The target is a HypC/HybG/HupF family hydrogenase formation chaperone from Pseudomonadota.

Target sequence: MCLGVPMRITEIEGFNARCEARGIERKASLFLLQHENLQVGDMVMIHVGHAIQKMTEEEAQTAWDLYDEMFEAEAAEREAAAQAGDHVGAGHARDRAKG

Starting antibody Fv (heavy chain H: and light chain L:, each numbered sequentially): VH: QVELVQSGAEVKKPGESLKISCKGSGYDTDDLLIGWVRQAPGKGLEWMGIILVYKSVKRYSPSFQGQVTISADKSISTAYLQWSSLKASDTAMYYCARLELREDSPFFAYWGQGTLVTVSS VL: DIALTQPASVSGSPGQSITISCTGTSSNIGGKDGVSWYQQHPGKAPKLMIYEDSKRPSGVSNRFSGSKSGNTASLTISGLQAEDEADYYCSSIDEIIPEFVFGGGTKLTVL

All structures and binding effects described here were computed, and none was observed experimentally.

## Trial 1: H:I50Y

The predicted interaction of the H:I50Y variant lost strength against the starting design, which remained the baseline. The CDR-H2 isoleucine had rested against target F31 and L32, a hydrophobic pair well suited to an aliphatic side chain. The tyrosine variant could not be placed reliably, so crowding by the larger ring is only a possible explanation.

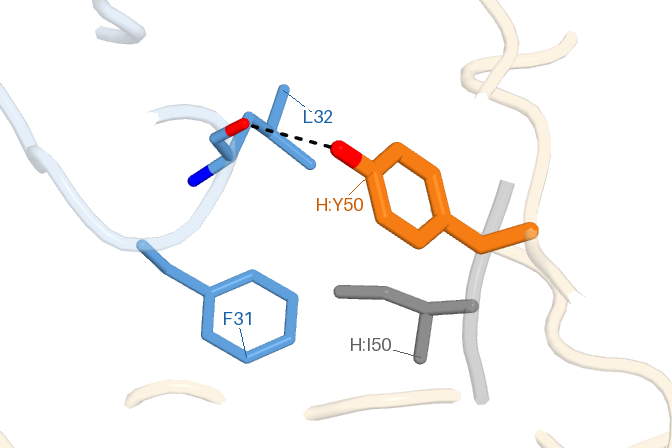
H:I50Y beside target F31 and L32, with the old side chain in gray, the new one in orange and target residues in blue. Each close-up shows one of several predicted models, with close polar atoms joined by dashes; the text follows the consensus of the predictions, so the two can differ.

## Trial 2: H:L101Q

As far as binding the target went, H:L101Q was predicted to be detrimental. This CDR-H3 leucine had lain against target H50, and with glutamine the binding geometry became uncertain. A polar amide may be a poorer partner for the histidine than a nonpolar branch.

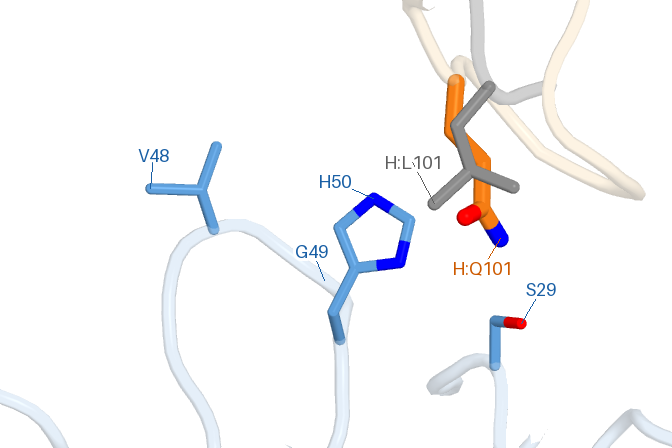
H:L101Q with target S29, V48, G49 and H50.

## Trial 3: L:D33Y

The model indicated improved binding for L:D33Y, which entered the baseline. In CDR-L1, the aspartate had only grazed target F15 and N16. Tyrosine settled against F15 and hydrogen-bonded to its backbone. The gain plausibly came from combining an aromatic surface, suited to phenylalanine, with a hydroxyl able to reach the main chain.

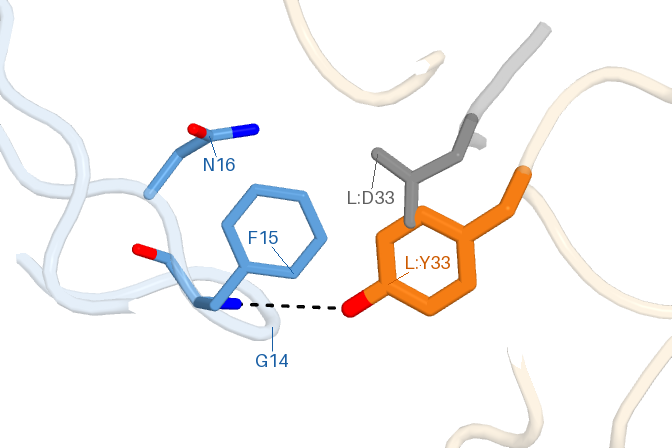
L:D33Y with target G14, F15 and N16.

## Trial 4: L:K32A

The modelled grip of the L:K32A variant on the target loosened. The CDR-L1 lysine had lain alongside target E13, whereas alanine made no lasting contact. Elsewhere, target F15 lost H:P106 and gained L:P98 as a partner. Removing a long, positive side chain beside a glutamate probably cost both contact surface and charge complementarity.

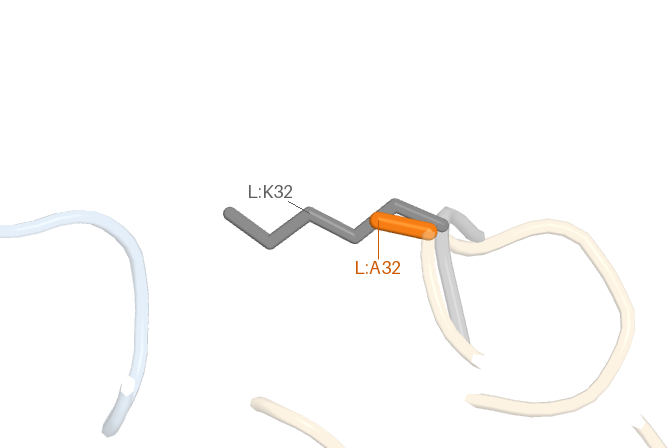
L:K32A, with the old binder laid onto the new pose and no target residue near enough to draw.

## Trial 5: H:Y54W

The computed interaction of the H:Y54W variant kept about the strength of the baseline, and the mutation was not adopted. The CDR-H2 tyrosine had leaned on target H47, which tryptophan only brushed. The bigger ring apparently added nothing, and the lighter contact cost little.

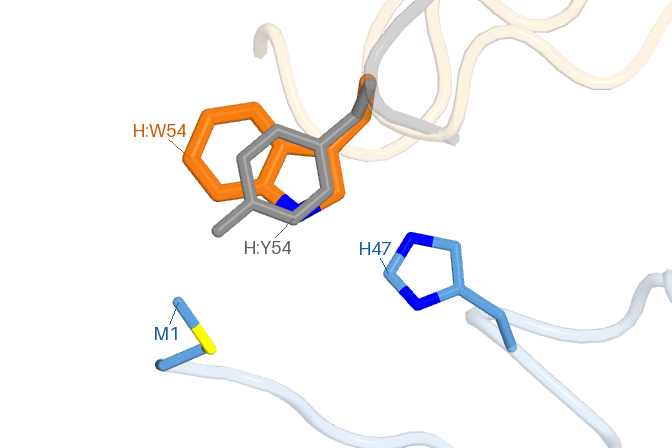
H:Y54W with target M1 and H47.

## Trial 6: H:V57Y

For predicted binding, H:V57Y was strongly detrimental. Valine at this CDR-H2 position had nestled against target L32 and I52, both aliphatic like itself. No dependable arrangement emerged with tyrosine, which suggests that the site had too little room for an aromatic ring.

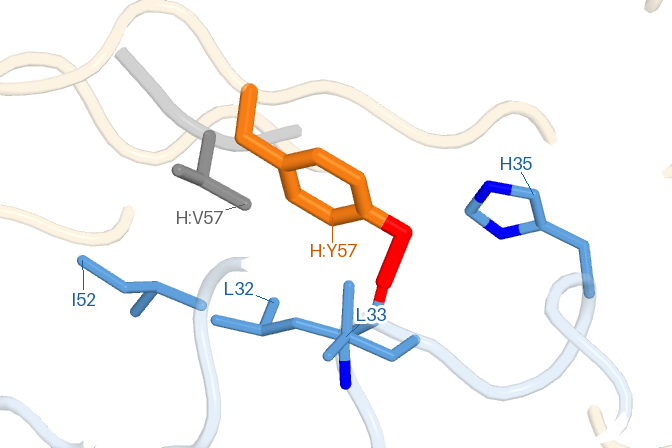
H:V57Y with target L32, L33, H35 and I52.

## Trial 7: H:L101T

For H:L101T, the model returned impaired binding to the target. The complex was too uncertain to show what replaced leucine's contact with target H50. Threonine is shorter and more polar, so it may have covered the histidine less well.

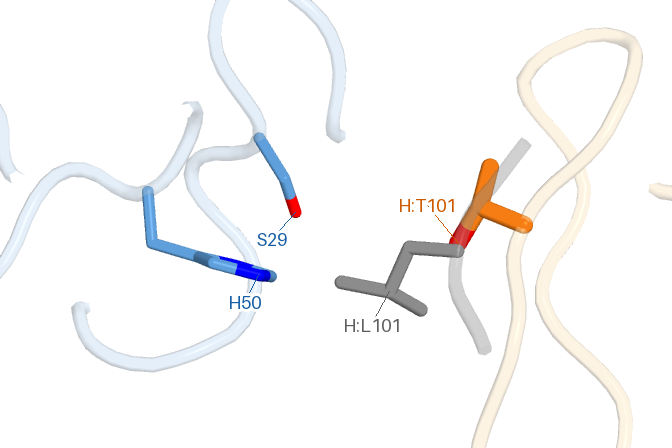
H:L101T with target S29 and H50.

## Trial 8: H:L101S

With H:L101S, the predicted grip on the target loosened. Serine kept neither leucine's contact with target H50 nor any other stable one. H:L52 also came away from target H50, and L:I93 from target F31. Together with glutamine and threonine, this suggested that leucine's nonpolar bulk helped seat this part of the interface.

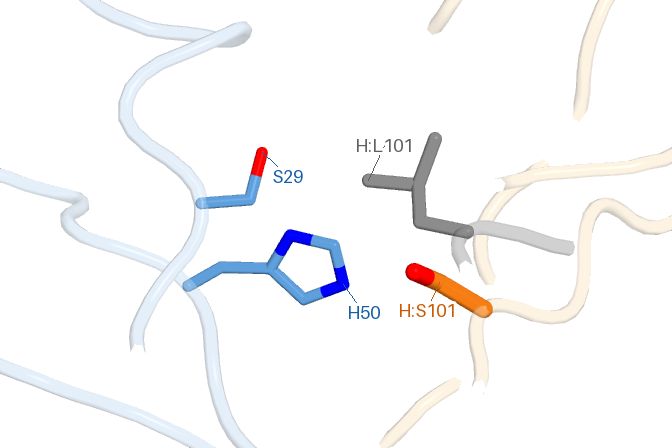
H:L101S with target S29 and H50.

## Trial 9: H:D31N + H:L101I + H:D104S + L:K32R

The modelled interaction of H:D31N + H:L101I + H:D104S + L:K32R lost strength against the baseline. Beforehand, H:D31 in CDR-H1 had met target V48, H:L101 target H50 and L:K32 target E13, while H:D104 in CDR-H3 had skimmed target F15 and N16. The variant had no trustworthy placement, so its contacts could not explain the loss. The changes were mostly conservative, and none could be blamed individually.

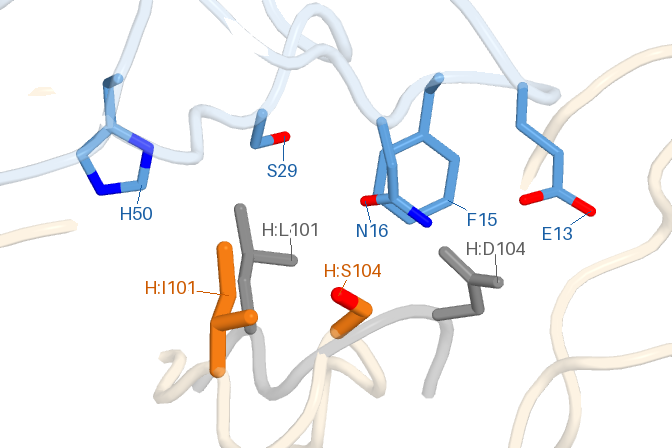
H:L101I and H:D104S with target E13, F15, N16, S29 and H50.

## Trial 10: H:L52R

In terms of binding, H:L52R was computed to be severely detrimental. The CDR-H2 leucine had bridged target L32 and H50, and arginine left the pose unresolved. A long, charged side chain was probably hard to fit and costly to strip of water in this largely nonpolar spot.

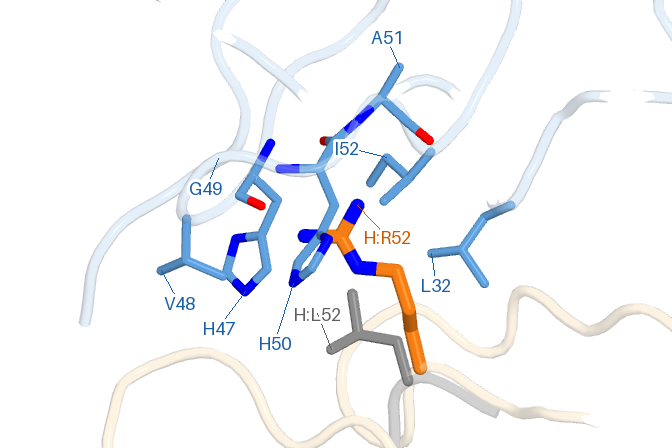
H:L52R laid onto the earlier design's pose, with target L32 and H47 through I52.

## Trial 11: H:K55D

The model gave H:K55D greatly improved binding, and it joined L:D33Y in the baseline. The CDR-H2 lysine had rested against target H47 and I52. Aspartate kept both contacts and added a hydrogen bond to H47, and a short carboxylate plausibly suited the histidine better than a long cation did. The gain came despite the loss of a backbone hydrogen bond between H:D30 and target H47, and of contacts from H:R59 to target L32 and from L:K32 to target E13.

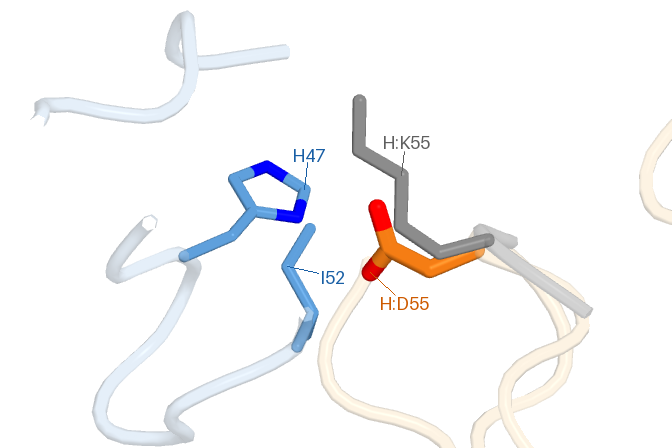
H:K55D with target H47 and I52.

## Trial 12: L:E95R

The predicted grip of the L:E95R variant neither tightened nor loosened appreciably, and the baseline stood. The CDR-L3 glutamate had no persistent target partner, and arginine only just reached target G14. The position seemed too peripheral for a charge reversal to matter.

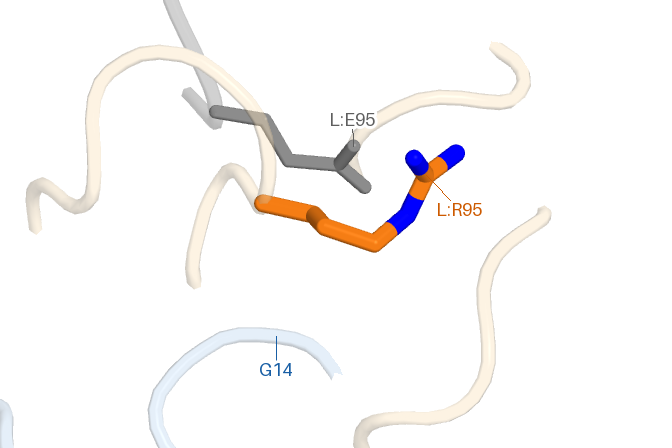
L:E95R with target G14.

## Trial 13: H:D30M

The interaction made by the H:D30M variant was predicted to keep roughly the baseline's strength, and the mutation was left out. In CDR-H1, aspartate's hydrogen bond to target H47 gave way to methionine lying against target M1, C2 and H47. The added nonpolar contact may have offset the lost polar one.

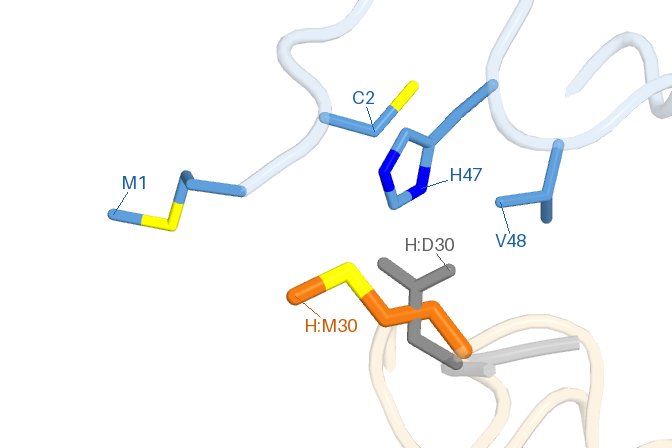
H:D30M with target M1, C2, H47 and V48.

## Trial 14: H:L33R + H:D55S + H:E103D + H:P106I

As far as modelled binding went, H:L33R + H:D55S + H:E103D + H:P106I was highly detrimental. The pose moved, and H:S55 gave up aspartate's hold on target H47 and I52 for a faint touch on Q53. In CDR-H1, H:R33 grazed target C2, whereas leucine had grazed L32 and H50. In CDR-H3, H:E103D moved a marginal contact from target N16 to V48 and G49, while H:P106I exchanged target F15 for F31, L32 and H50.

Elsewhere, H:D31 lost target V48 and H50, and H:I50 lost target F31. New contacts, including a backbone hydrogen bond between H:R102 and target H50, apparently did not compensate. Losing H:D55 may have contributed, but its effect was not isolated.

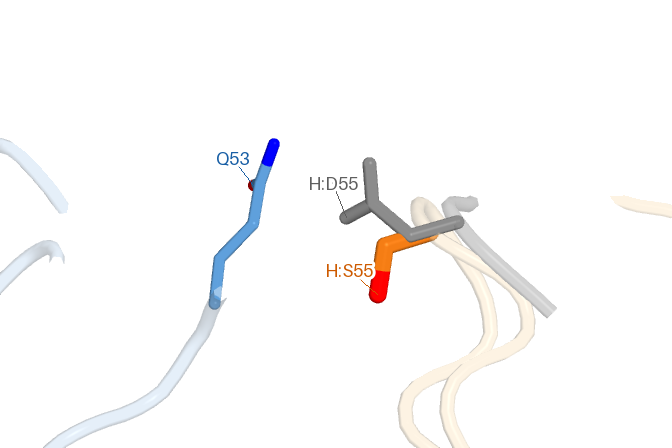
H:D55S with target Q53, the old binder laid onto the new pose.

## Trial 15: H:D31P

Modelling of H:D31P pointed to impaired binding. Proline preserved this CDR-H1 position's contact with target V48 but could not make aspartate's hydrogen bond to target H50. That loss, or proline's constraint on the loop, probably outweighed the renewed contact between L:K32 and target E13.

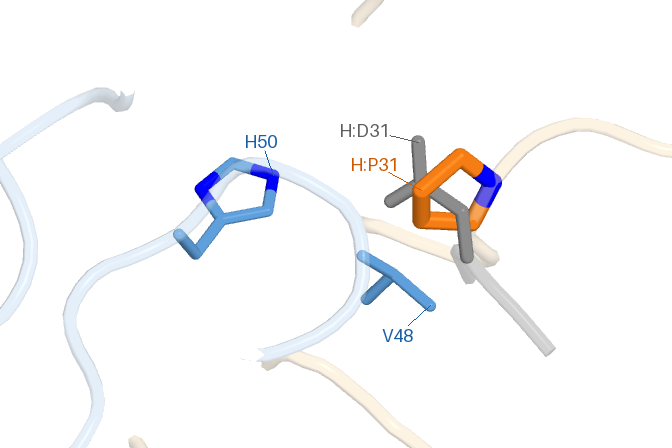
H:D31P with target V48 and H50.

## Trial 16: H:D55N + H:R102E + H:P106L + L:Y33N

The computed grip of H:D55N + H:R102E + H:P106L + L:Y33N was about as tight as the baseline's, and the set was not kept. In an altered pose, H:N55 left target H47 but stayed against I52, hydrogen-bonding to its backbone. H:P106L traded target F15 for F31. L:N33 still touched target F15, without tyrosine's backbone hydrogen bond or its contact with target G14. Neither H:R102 nor H:E102, in CDR-H3, engaged the target consistently.

Target H50 lost H:D31 and H:L52, while target H47, L32 and I52 gained H:D30, H:L33 and H:L52, respectively. Gains and losses may have cancelled, so the individual mutations were not necessarily neutral.

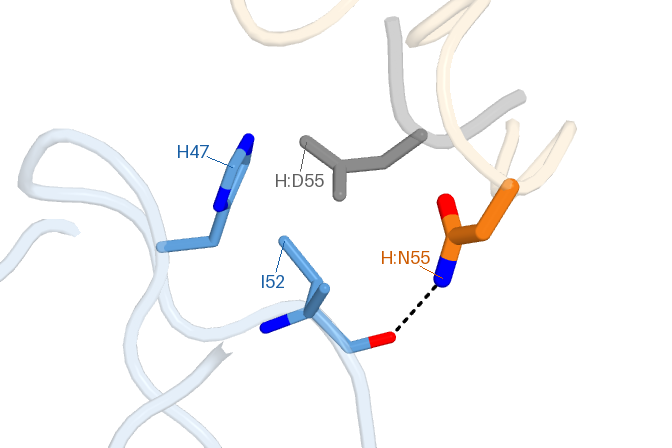
H:D55N with target H47 and I52.

## Trial 17: H:D55L

The predicted interaction of the H:D55L variant lost a great deal of strength against the baseline. Leucine still touched target H47 and I52 but could not hydrogen-bond to the histidine. Added contacts from H:L33 and H:R59 to target L32, and from L:K32 to target E13, did not rescue it. As with lysine, filling the space seemed insufficient without a suitable polar interaction.

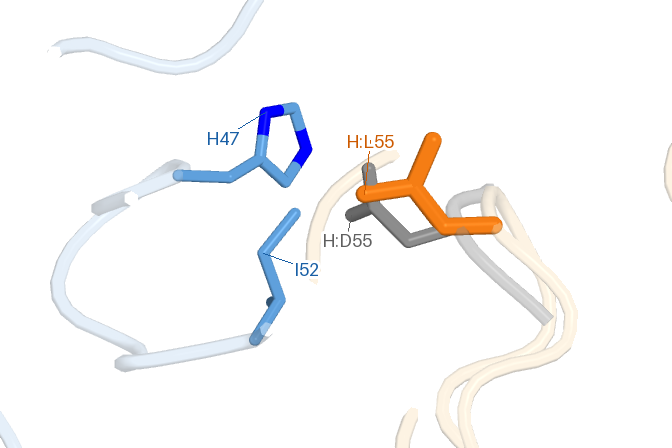
H:D55L with target H47 and I52.

## Trial 18: H:P106L + L:E95R + L:I97L + L:P98S

For binding the target, H:P106L + L:E95R + L:I97L + L:P98S was predicted to be beneficial, and the whole set entered the baseline. H:L106 lay against target F31, whereas proline had met F15. In CDR-L3, L:P98S turned a glancing contact with target Q34 into a closer, hydrogen-bonded one. L:R95 again just reached target G14, and L:L97, like the isoleucine before it, had no regular partner.

H:R59, H:L101 and L:K32 picked up target L32, G49 and E13, respectively, while H:D31 lost its hydrogen bond to target H50 and L:I93 left target F31. H:P106L and L:P98S were plausible contributors, but neither was tested alone.

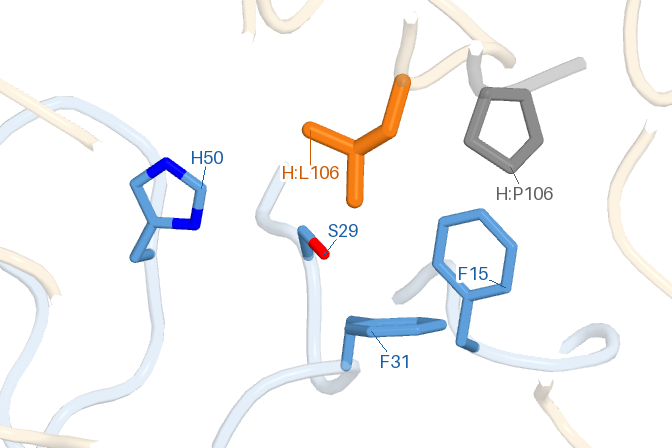
H:P106L with target F15, S29, F31 and H50.

## Final design and what the predictions favor

The best design carried H:K55D + H:P106L + L:D33Y + L:E95R + L:I97L + L:P98S. It was predicted to bind far better than the starting design, with moderate confidence in the modelled interface.

Final sequence: VH: QVELVQSGAEVKKPGESLKISCKGSGYDTDDLLIGWVRQAPGKGLEWMGIILVYDSVKRYSPSFQGQVTISADKSISTAYLQWSSLKASDTAMYYCARLELREDSLFFAYWGQGTLVTVSS VL: DIALTQPASVSGSPGQSITISCTGTSSNIGGKYGVSWYQQHPGKAPKLMIYEDSKRPSGVSNRFSGSKSGNTASLTISGLQAEDEADYYCSSIDRILSEFVFGGGTKLTVL

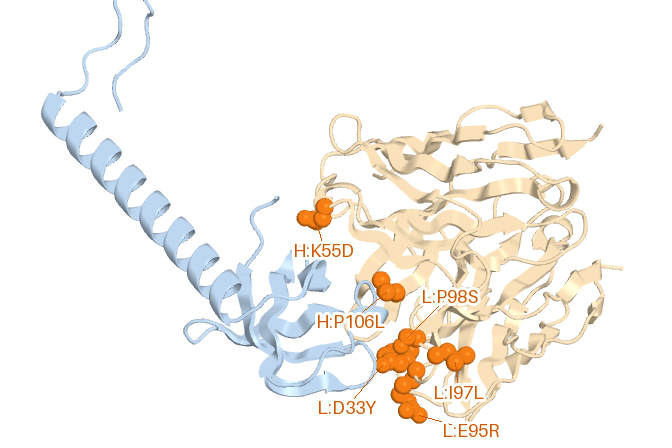
The whole final complex, with the target in pale blue, the binder in pale orange and side chains that differ from the start as orange spheres.

The predictions favor aliphatic side chains over target F31, L32, H50 and I52, as supplied by H:I50, H:L52, H:V57 and H:L101. Framework H:W47, H:L106 and L:F100 add further cover for target F31, and H:R59 hydrogen-bonds to its backbone.

Around this core, they favor well-placed polar groups. The clearest cases are a short hydrogen-bond partner for target H47, as in H:D55, and an aromatic residue that can also bond to the backbone at target F15, as in L:Y33. They also support keeping the positive L:K32 beside target E13 and H:D31 beside target V48. A small hydroxyl facing target Q34, as in L:S98, has support only in combination, as does H:L106.

The predictions argue against tyrosine in place of H:I50 or H:V57, arginine for H:L52 and polar replacements for H:L101. They likewise disfavor removing the polar groups at the rim, as in H:D55L, H:D31P and L:K32A.